Design review: an 81-residue minibinder against a Rhodobacterales metal-binding protein

The target is a metal-binding protein from Rhodobacterales, and the sequence used here may be one domain of it.

Target sequence: MTHRIVVCSTCEGTDGKGFAARLRVALSERRMEFTVQDHDCMSNCARPLSVAFSAPGKATYLFGDIDPAGDLEDTLAFAALYAECADGWIEDARPAGRLRQCLIGRVPG

Starting binder sequence: GKSSRKYRVDVFEDKDKRPITVFSSGGNVVGIGFAFSDDDSEFEEEAEKVLSKEYKTDDLEEIAEKLREEFEYSSFEIDVN

Folding the sequences together gives this model.
Amino acid sequence: MTHRIVVCSTCEGTDGKGFAARLRVALSERRMEFTVQDHDCMSNCARPLSVAFSAPGKATYLFGDIDPAGDLEDTLAFAALYAECADGWIEDARPAGRLRQCLIGRVPG
Amino acid sequence: GKSSRKYRVDVFEDKDKRPITVFSSGGNVVGIGFAFSDDDSEFEEEAEKVLSKEYKTDDLEEIAEKLREEFEYSSFEIDVN
Repeated sequence: MTHRIVVCSTCEGTDGKGFAARLRVALSERRMEFTVQDHDCMSNCARPLSVAFSAPGKATYLFGDIDPAGDLEDTLAFAALYAECADGWIEDARPAGRLRQCLIGRVPG
Repeated sequence: GKSSRKYRVDVFEDKDKRPITVFSSGGNVVGIGFAFSDDDSEFEEEAEKVLSKEYKTDDLEEIAEKLREEFEYSSFEIDVN
């Protein structure tokens, strides 16, 4: 099973590529098996930075308003919750901090 | 090949500035939610329950159609494969 984080890299005014690079390093250091893809096709530029989480058989999450300078640790906290949740439908997201306020939506796997 | 993890996302602005989000896959609505939650432990209220009462239907397709007819919204696709 491959966990994936998709980071929008095309919205002006935000550093999506830099955020993706920092995510890759932090996930590797924590031995978390996520593939981070920076992608130009999310088309949600009204709420930059956009970040999505997905995995086969798990819920898909879409976040907006991610702050590349301030939200890395909360994104990693969410990644840990997501990895540990078999169906991805997280009931207690308090460890993910500000990402709770960034959620655009989620859909079951 | 075709993927079940490609979604159309409609984001609706309501009067209270709480966005309503409709996810569709393969032309079928697969989820409706509010964009954020004030609850410490949850991401969002159960929008499907709230909207079901408002529109007097449990049919997600009917709810989504009413939202698209009544409110301005933005649409985009995400591909998370």

Every structure and every outcome below is computed, not measured: changes in binding are read from how a structure prediction model rates each variant's interface.

1. The first step makes four edits to the starting design, G33N/F36Y/F43Y/S74K. Carrying them, the binder is predicted to form a far stronger interaction with the target than the starting design does, and it becomes the reference. In strand 3, G33 has no lasting contact, whereas N33 lies against target G105 and its side chain hydrogen-bonds to the backbone of R106. In the loop before helix 1, F36 touches only target Q101; Y36 reaches R47, G64, C102 and I104 and pairs backbone to backbone with L103. F43, in helix 1, gives up a broad contact with Y61, F63, F78, A93, R100 and L103, and Y43 settles on nothing in particular. Residue 74, in strand 4, has no steady contact before or after. A likely reason for the gain is that asparagine brings a polar side chain where glycine has none, but the four edits arrive together and none can be credited alone.

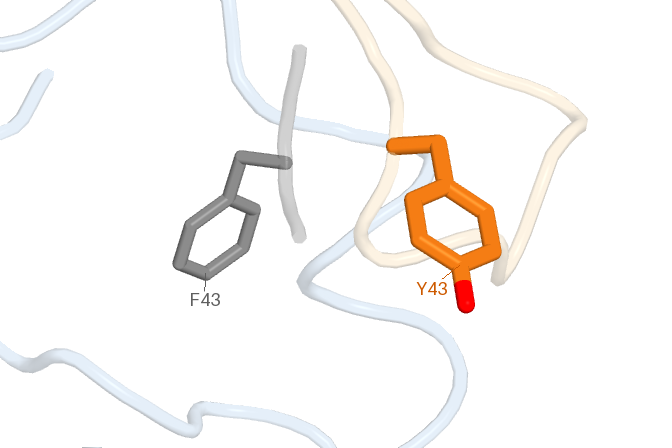
Close-up of F43Y, with the old side chain in gray and the new one in orange; target residues would be blue, but none is close enough to be drawn. Dashes in these pictures mark polar contacts in a single prediction; some don't hold up in repeat predictions, and the text doesn't count them.

2. Next come N33E in strand 3 and D40Y in helix 1. The double variant's affinity for the target is predicted to decrease greatly, so the reference stays as it was. N33 had rested on target G105 and bonded to the backbone of R106; E33 only grazes W89 and R106. D40 had formed a salt bridge with target R100, and Y40 makes just slight contact with E91, R94 and R100. Binder F23 and Y36 also come away from target I104, while V9 gains L62 and I78 gains A52. Tyrosine carries no negative charge to answer R100, which probably contributes, though the edits are not separated.

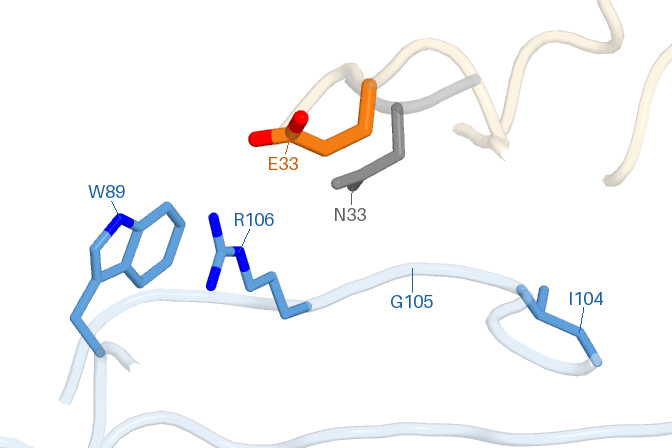
Close-up of N33E, with target residues W89, I104, G105 and R106.

3. This step pairs Y36P in the loop with D40A at the start of helix 1. The model says the pair weakens the interface with the target, a plain loss rather than a large one, and the reference is kept. P36 still lies against target L103 and picks up Q101, but the contacts with R47, G64, C102 and I104 go, as does the backbone pairing with L103. A40 keeps a backbone hydrogen bond to target R100 without the salt bridge. Binder T21, F23 and A35 all lose I104. Proline has no aromatic ring to cover what tyrosine covered, which may explain part of the loss.

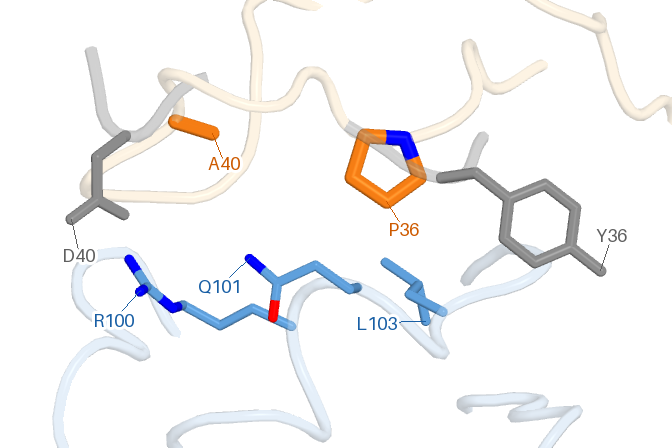
Close-up of Y36P and D40A, the old binder laid onto the new pose, with target residues R100, Q101 and L103.

4. Four edits follow: R5M and S37G in loops, F76V and D79G in strand 4. The modeled complex suggests that together they loosen binding to the target greatly versus the reference, which is not replaced. In the reference, F76 rests on target S43, N44 and L62. The other three do less: R5 brushes S54, A55, P56 and T60, S37 brushes R100 and Q101, and D79 brushes V6 and H39. The model cannot place the variant with confidence, so its new contacts are unknown. Valine is smaller than phenylalanine and would probably cover less of L62, but the set cannot be untangled.

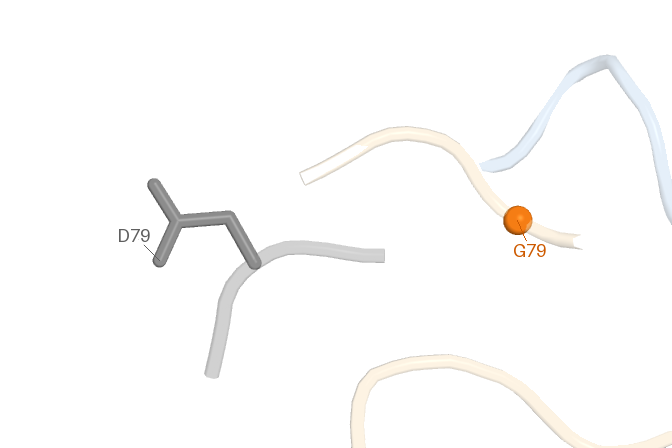
Close-up of D79G, the variant laid onto the earlier design's pose; no target residue is close enough to be drawn.

5. The edits here are E13L in a loop, F23H in strand 2, and E77D and D79Y in strand 4. Carrying them, the binder is predicted to form a far weaker interaction with the target than the reference does, and the reference stands. E13 had a salt bridge with target R47, and F23 had covered L62, I104, G105 and V107. E77 and D79 had made only light contact, with S43 and with V6 and H39. No reliable placement comes back for the variant. Histidine is more polar than phenylalanine and so probably a poorer partner for L62, I104 and V107.

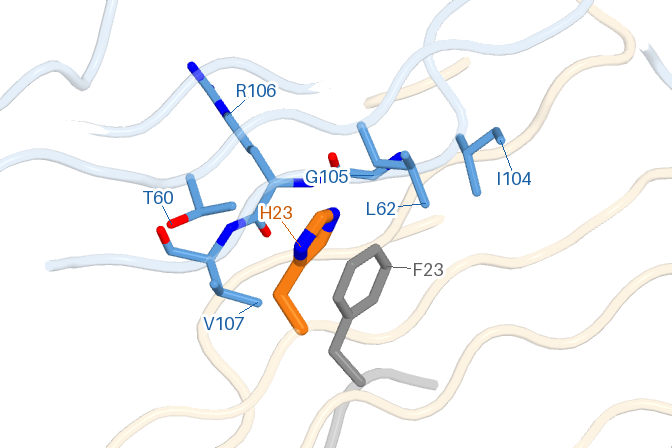
Close-up of F23H, the variant laid onto the earlier design's pose, with target residues T60, L62, I104, G105, R106 and V107.

6. Now T21W and F23Y in strand 2 are combined with V30I in strand 3 and Y36I in the loop. The variant's predicted affinity for the target drops sharply, and the reference is unchanged. T21 had packed against target I104 and bonded to its backbone through the side chain. F23 had covered L62, I104, G105 and V107, V30 had rested on V107, and Y36 had spanned R47, G64, C102 and I104. What replaces these contacts cannot be said, because the predicted pose is not trustworthy. Tryptophan is much bulkier than threonine and may not fit at position 21, but any of the four could be responsible.

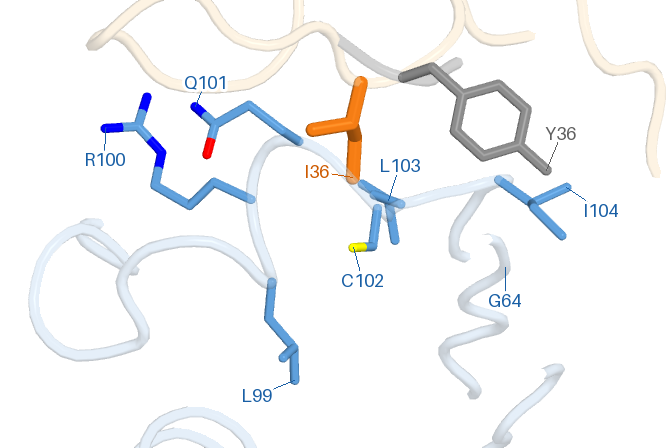
Close-up of Y36I, the variant laid onto the earlier design's pose, with target residues G64, L99, R100, Q101, C102, L103 and I104.

7. A35R and Y36T, neighbors in the loop, are joined by S75N and F76I in strand 4. The model says this set weakens the interface with the target by a wide margin, so nothing is carried forward. A35 had sat against target I104, beside the wide contact made by Y36, and F76 had covered S43, N44 and L62. S75 had no steady contact to lose. Again the model offers no dependable pose. Arginine brings length and positive charge to a spot where a small alanine met a hydrophobic isoleucine, a probable mismatch.

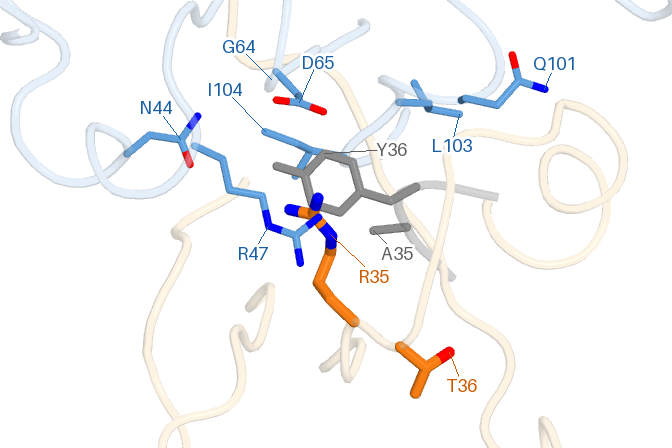
Close-up of Y36T and A35R, the variant laid onto the earlier design's pose, with target residues N44, R47, G64, D65, Q101, L103 and I104.

8. Two edits are made, Y7I in strand 1 and N33Q in strand 3. The modeled complex suggests that the pair, versus the reference, greatly loosens binding to the target, and the reference holds. Y7 had lain on target T60 and V107. N33 had touched G105 and hydrogen-bonded to the backbone of R106. The new contacts are not known, since the model has no confidence in where the variant sits. Glutamine keeps asparagine's polar group but is longer, so size may matter at position 33; the loss of the ring at position 7 is an equally open explanation.

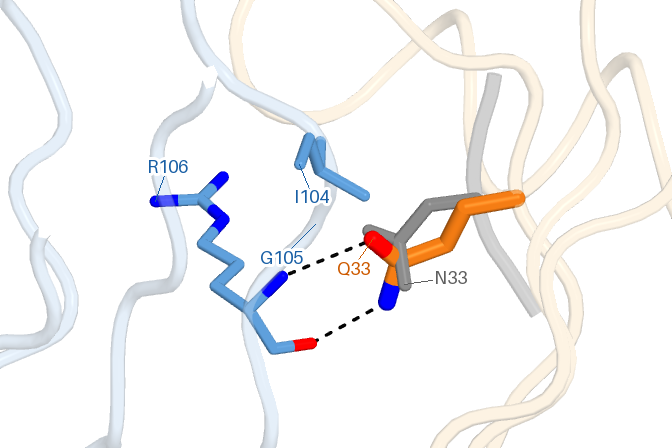
Close-up of N33Q, with target residues I104, G105 and R106.

9. The edits are V9F in strand 1, Y36W in the loop, and F76I and D79E in strand 4. Carrying them, the binder is predicted to interact with the target far more weakly than the reference, which remains in place. V9 had only skimmed target L62 and I104, and D79 had only skimmed V6 and H39; Y36 and F76 had held the larger contacts already described. The variant's pose is too uncertain to read. Tryptophan is aromatic, as tyrosine is, but larger, so an aromatic ring alone may not be enough at position 36.

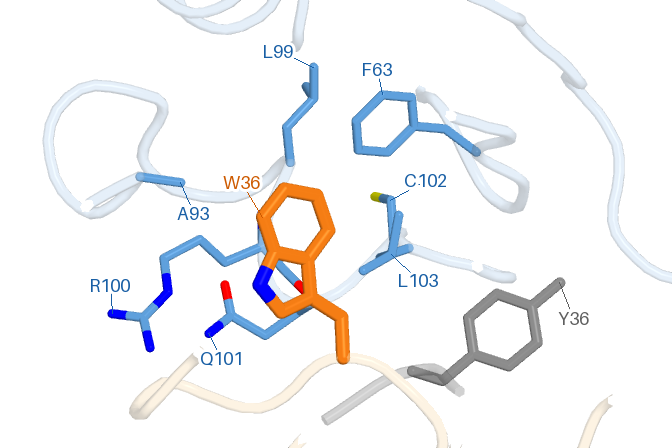
Close-up of Y36W, the variant laid onto the earlier design's pose, with target residues F63, A93, L99, R100, Q101, C102 and L103.

10. Here Y36E in the loop is paired with N81Q at the far end of the chain. The variant's affinity for the target is predicted to fall greatly, and the reference stays. This time the contacts can be read. E36 keeps the backbone pairing with target L103 but now rests on Q101 alone, no longer on R47, G64, C102 or I104. Q81 touches target R4 as lightly as N81 did. The whole binder shifts, and F23 leaves I104. Glutamate has no ring to spread over these residues, a probable part of the loss.

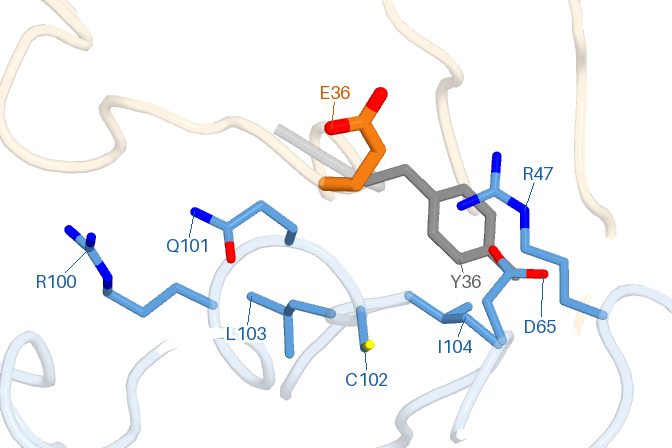
Close-up of Y36E, with target residues R47, D65, R100, Q101, C102, L103 and I104.

11. This step changes R5G and E13K in loops, V9S in strand 1 and E77Q in strand 4. The model says the four together weaken the interface with the target severely, and the reference is retained. G5 loses its light touch on the target, S9 still skims L62 and I104, and Q77 trades a slight contact with S43 for one with N44. K13 has no steady contact where E13 had a salt bridge with target R47. The pose shifts: F23 and A35 lose I104 and Y36 loses R47, though F76 gains A46 and I104 and Y36 gains R100. Lysine shares R47's positive charge, so repulsion is likely there.

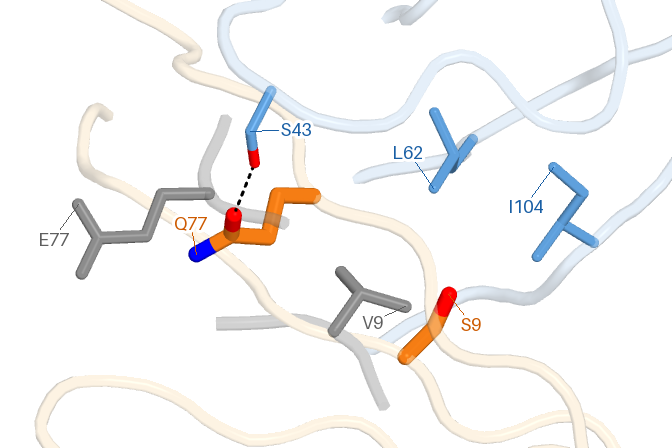
Close-up of E77Q and V9S, with target residues S43, L62 and I104.

12. D40Y in helix 1 returns, now with D79K in strand 4. The modeled complex suggests that the pair loosens binding to the target greatly versus the reference, so the reference is kept. D40 had its salt bridge with target R100, and D79 lay lightly by V6 and H39. The variant gets no confident placement. As before, tyrosine cannot supply the negative charge that R100 met in the reference, a reasonable but unproven cause, since D79K also reverses a charge.

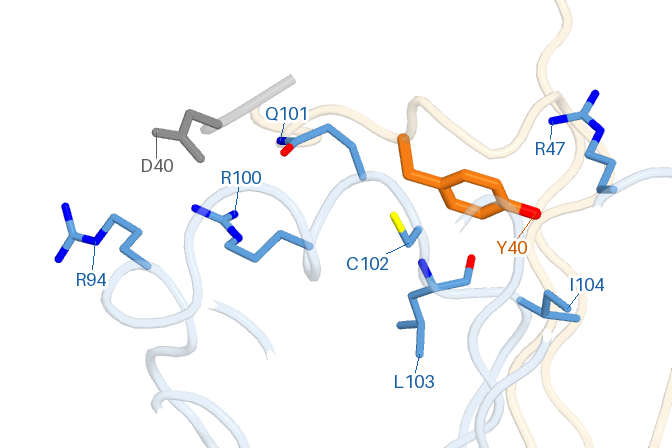
Close-up of D40Y, the variant laid onto the earlier design's pose, with target residues R47, R94, R100, Q101, C102, L103 and I104.

13. The edits are V30M in strand 3 and S37Q in the loop. Carrying them, the binder is predicted to form a much weaker interaction with the target than the reference does, and the reference stands. V30 had rested on target V107, while S37 had just met R100 and Q101. The model finds no pose it trusts. Methionine is hydrophobic, like valine, and S37 had little to lose, so the known contacts do not explain the size of the drop.

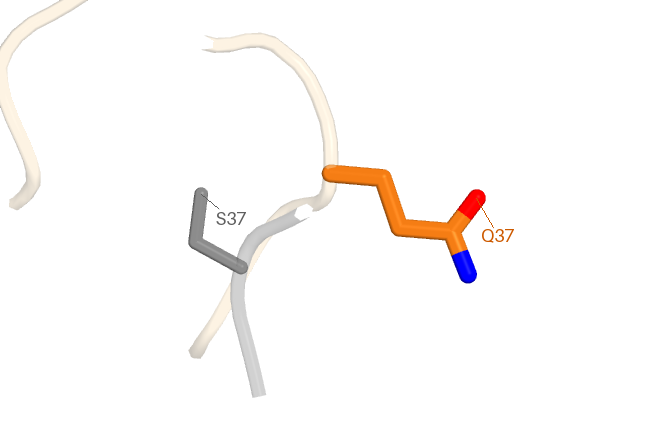
Close-up of S37Q, the variant laid onto the earlier design's pose; no target residue is close enough to be drawn.

14. D38E, in the loop, comes with V80L, near the end of the chain. The variant's affinity for the target is predicted to increase, plainly though not hugely, and it becomes the new reference. E38 touches target Q101 as faintly as D38 did. V80 had lain on S54 and T60, with a backbone hydrogen bond to S54; L80 lies on V6 and A52, with its backbone bond now to R4. Nearby, F76 gains M42 and A46 and I78 gains C41, while Y7 lets go of T60. Leucine's larger hydrophobic side chain probably suits V6 and A52, though D38E is not ruled out as a contributor.

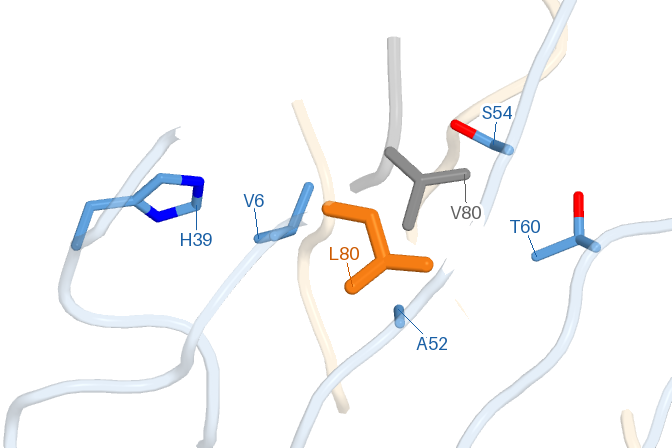
Close-up of V80L, with target residues V6, H39, A52, S54 and T60.

15. On the new reference, Y36F and E46D are combined with E77A and I78Y in strand 4. The model says the set weakens the interface with the target heavily, and the reference does not change. Y36 had covered target R47, C102, L103 and I104. E46, in a loop, had barely met W89. E77 had held S43 through its backbone, and I78 had packed among C8, C41, M42 and L62. The variant's own contacts cannot be read with confidence. Tyrosine is larger and more polar than isoleucine, so it may be a poor fit among those residues.

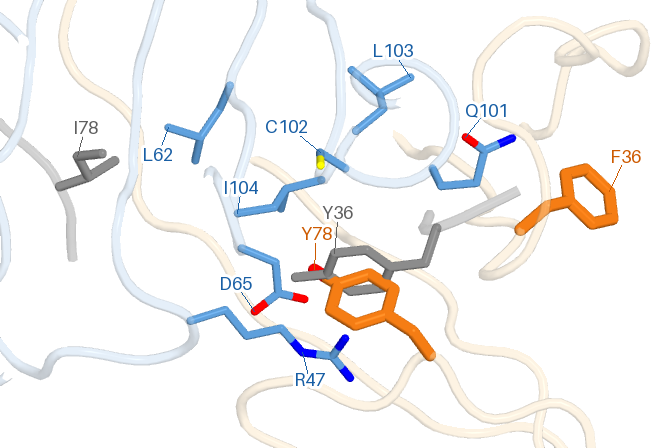
Close-up of Y36F and I78Y, the variant laid onto the earlier design's pose, with target residues R47, L62, D65, Q101, C102, L103 and I104.

16. Four edits are made: T21D in strand 2, Y36R in the loop, I78M in strand 4 and L80F beyond it. The modeled complex suggests that they loosen binding to the target greatly versus the reference, which is kept. All four positions had real contacts: T21 with I104, Y36 with R47, C102, L103 and I104, I78 with C8, C41, M42 and L62, and L80 with V6 and A52. No pose is predicted reliably. Arginine at position 36 would bring a positive charge toward target R47, which is probably unfavorable.

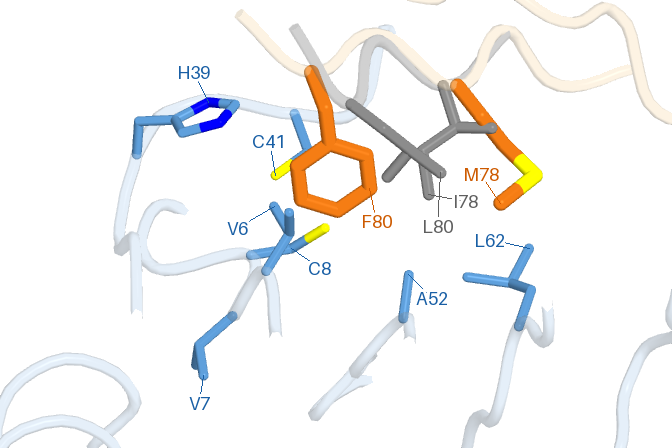
Close-up of L80F and I78M, the variant laid onto the earlier design's pose, with target residues V6, V7, C8, H39, C41, A52 and L62.

17. F23Y in strand 2 is paired with L80K. Carrying both, the binder is predicted to bind the target far more weakly than the reference, and the reference remains. Y23 keeps V107 and adds P108 but loses L62, I104 and G105. K80 leaves V6 and A52 for T60 and V107, and its side chain bonds to the backbone of P108. The pose shifts: the E13 salt bridge with R47 and both T21 contacts with I104 disappear, while V11 gains I104, N33 gains W89 and Y36 gains Y61. Lysine's charge is probably ill suited to V6 and A52.

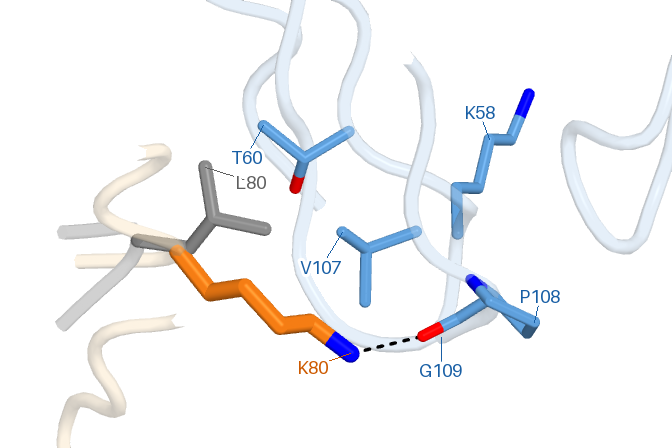
Close-up of L80K, the old binder laid onto the new pose, with target residues K58, T60, V107, P108 and G109.

18. The edits are N33S in strand 3, A35S and Y36F in the loop, and E44D in helix 1. The variant's affinity for the target is predicted to decrease, plainly but not drastically, and the reference is not replaced. S33 keeps the hydrogen bond to the backbone of R106 but loses G105, and S35 still sits on I104. F36 falls back to Q101 alone, giving up R47, C102, L103 and I104. The E13 salt bridge is lost, and F23 swaps L62 and I104 for R106. D44 now lies close to target E91, and two negative charges there probably repel.

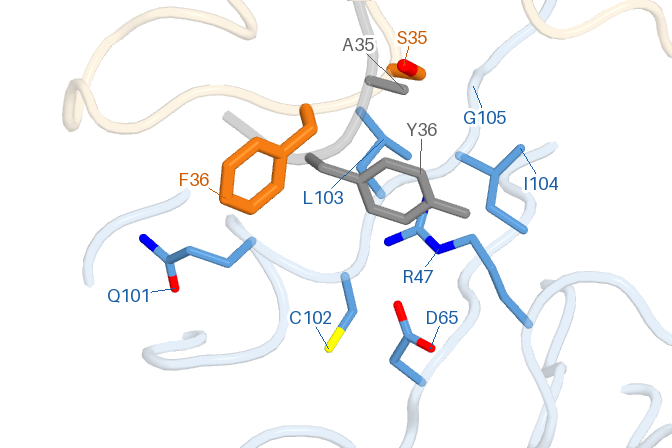
Close-up of Y36F and A35S, with target residues R47, D65, Q101, C102, L103, I104 and G105.

The overall best is the reference from step 14, which carries G33N/F36Y/F43Y/S74K/D38E/V80L. It is predicted to bind far more strongly than the starting design, with a confidently modeled interface.

Final binder sequence: GKSSRKYRVDVFEDKDKRPITVFSSGGNVVGINFAYSEDDSEYEEEAEKVLSKEYKTDDLEEIAEKLREEFEYKSFEIDLN

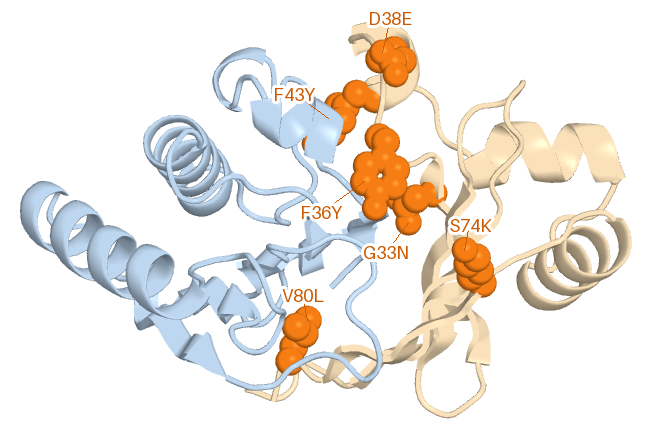
The whole final complex, with the target in pale blue, the binder in pale orange, and the side chains that differ from the start as orange spheres.

What this target wants, as far as the predictions go, is a hydrophobic face framed by a few well-placed polar and charged groups. They favor tyrosine at position 36, over R47, C102, L103 and I104; every replacement tried there, phenylalanine and tryptophan included, came in a losing set. Asparagine is favored at 33, by G105 and R106, over glutamate, glutamine and serine. Acids are favored at 13 and 40, facing target R47 and R100. Phenylalanine is favored at 23 and 76, isoleucine at 78 and leucine at 80, against hydrophobic residues such as L62, V6 and A52. Threonine at 21 and a small alanine at 35 serve I104, and valine at 30 serves V107. The predictions advise against charge or extra bulk on the hydrophobic face, and against positive charge near R47. These remain leanings, because every edit was tested in company; single edits at 33, 36 and 80 would say the most.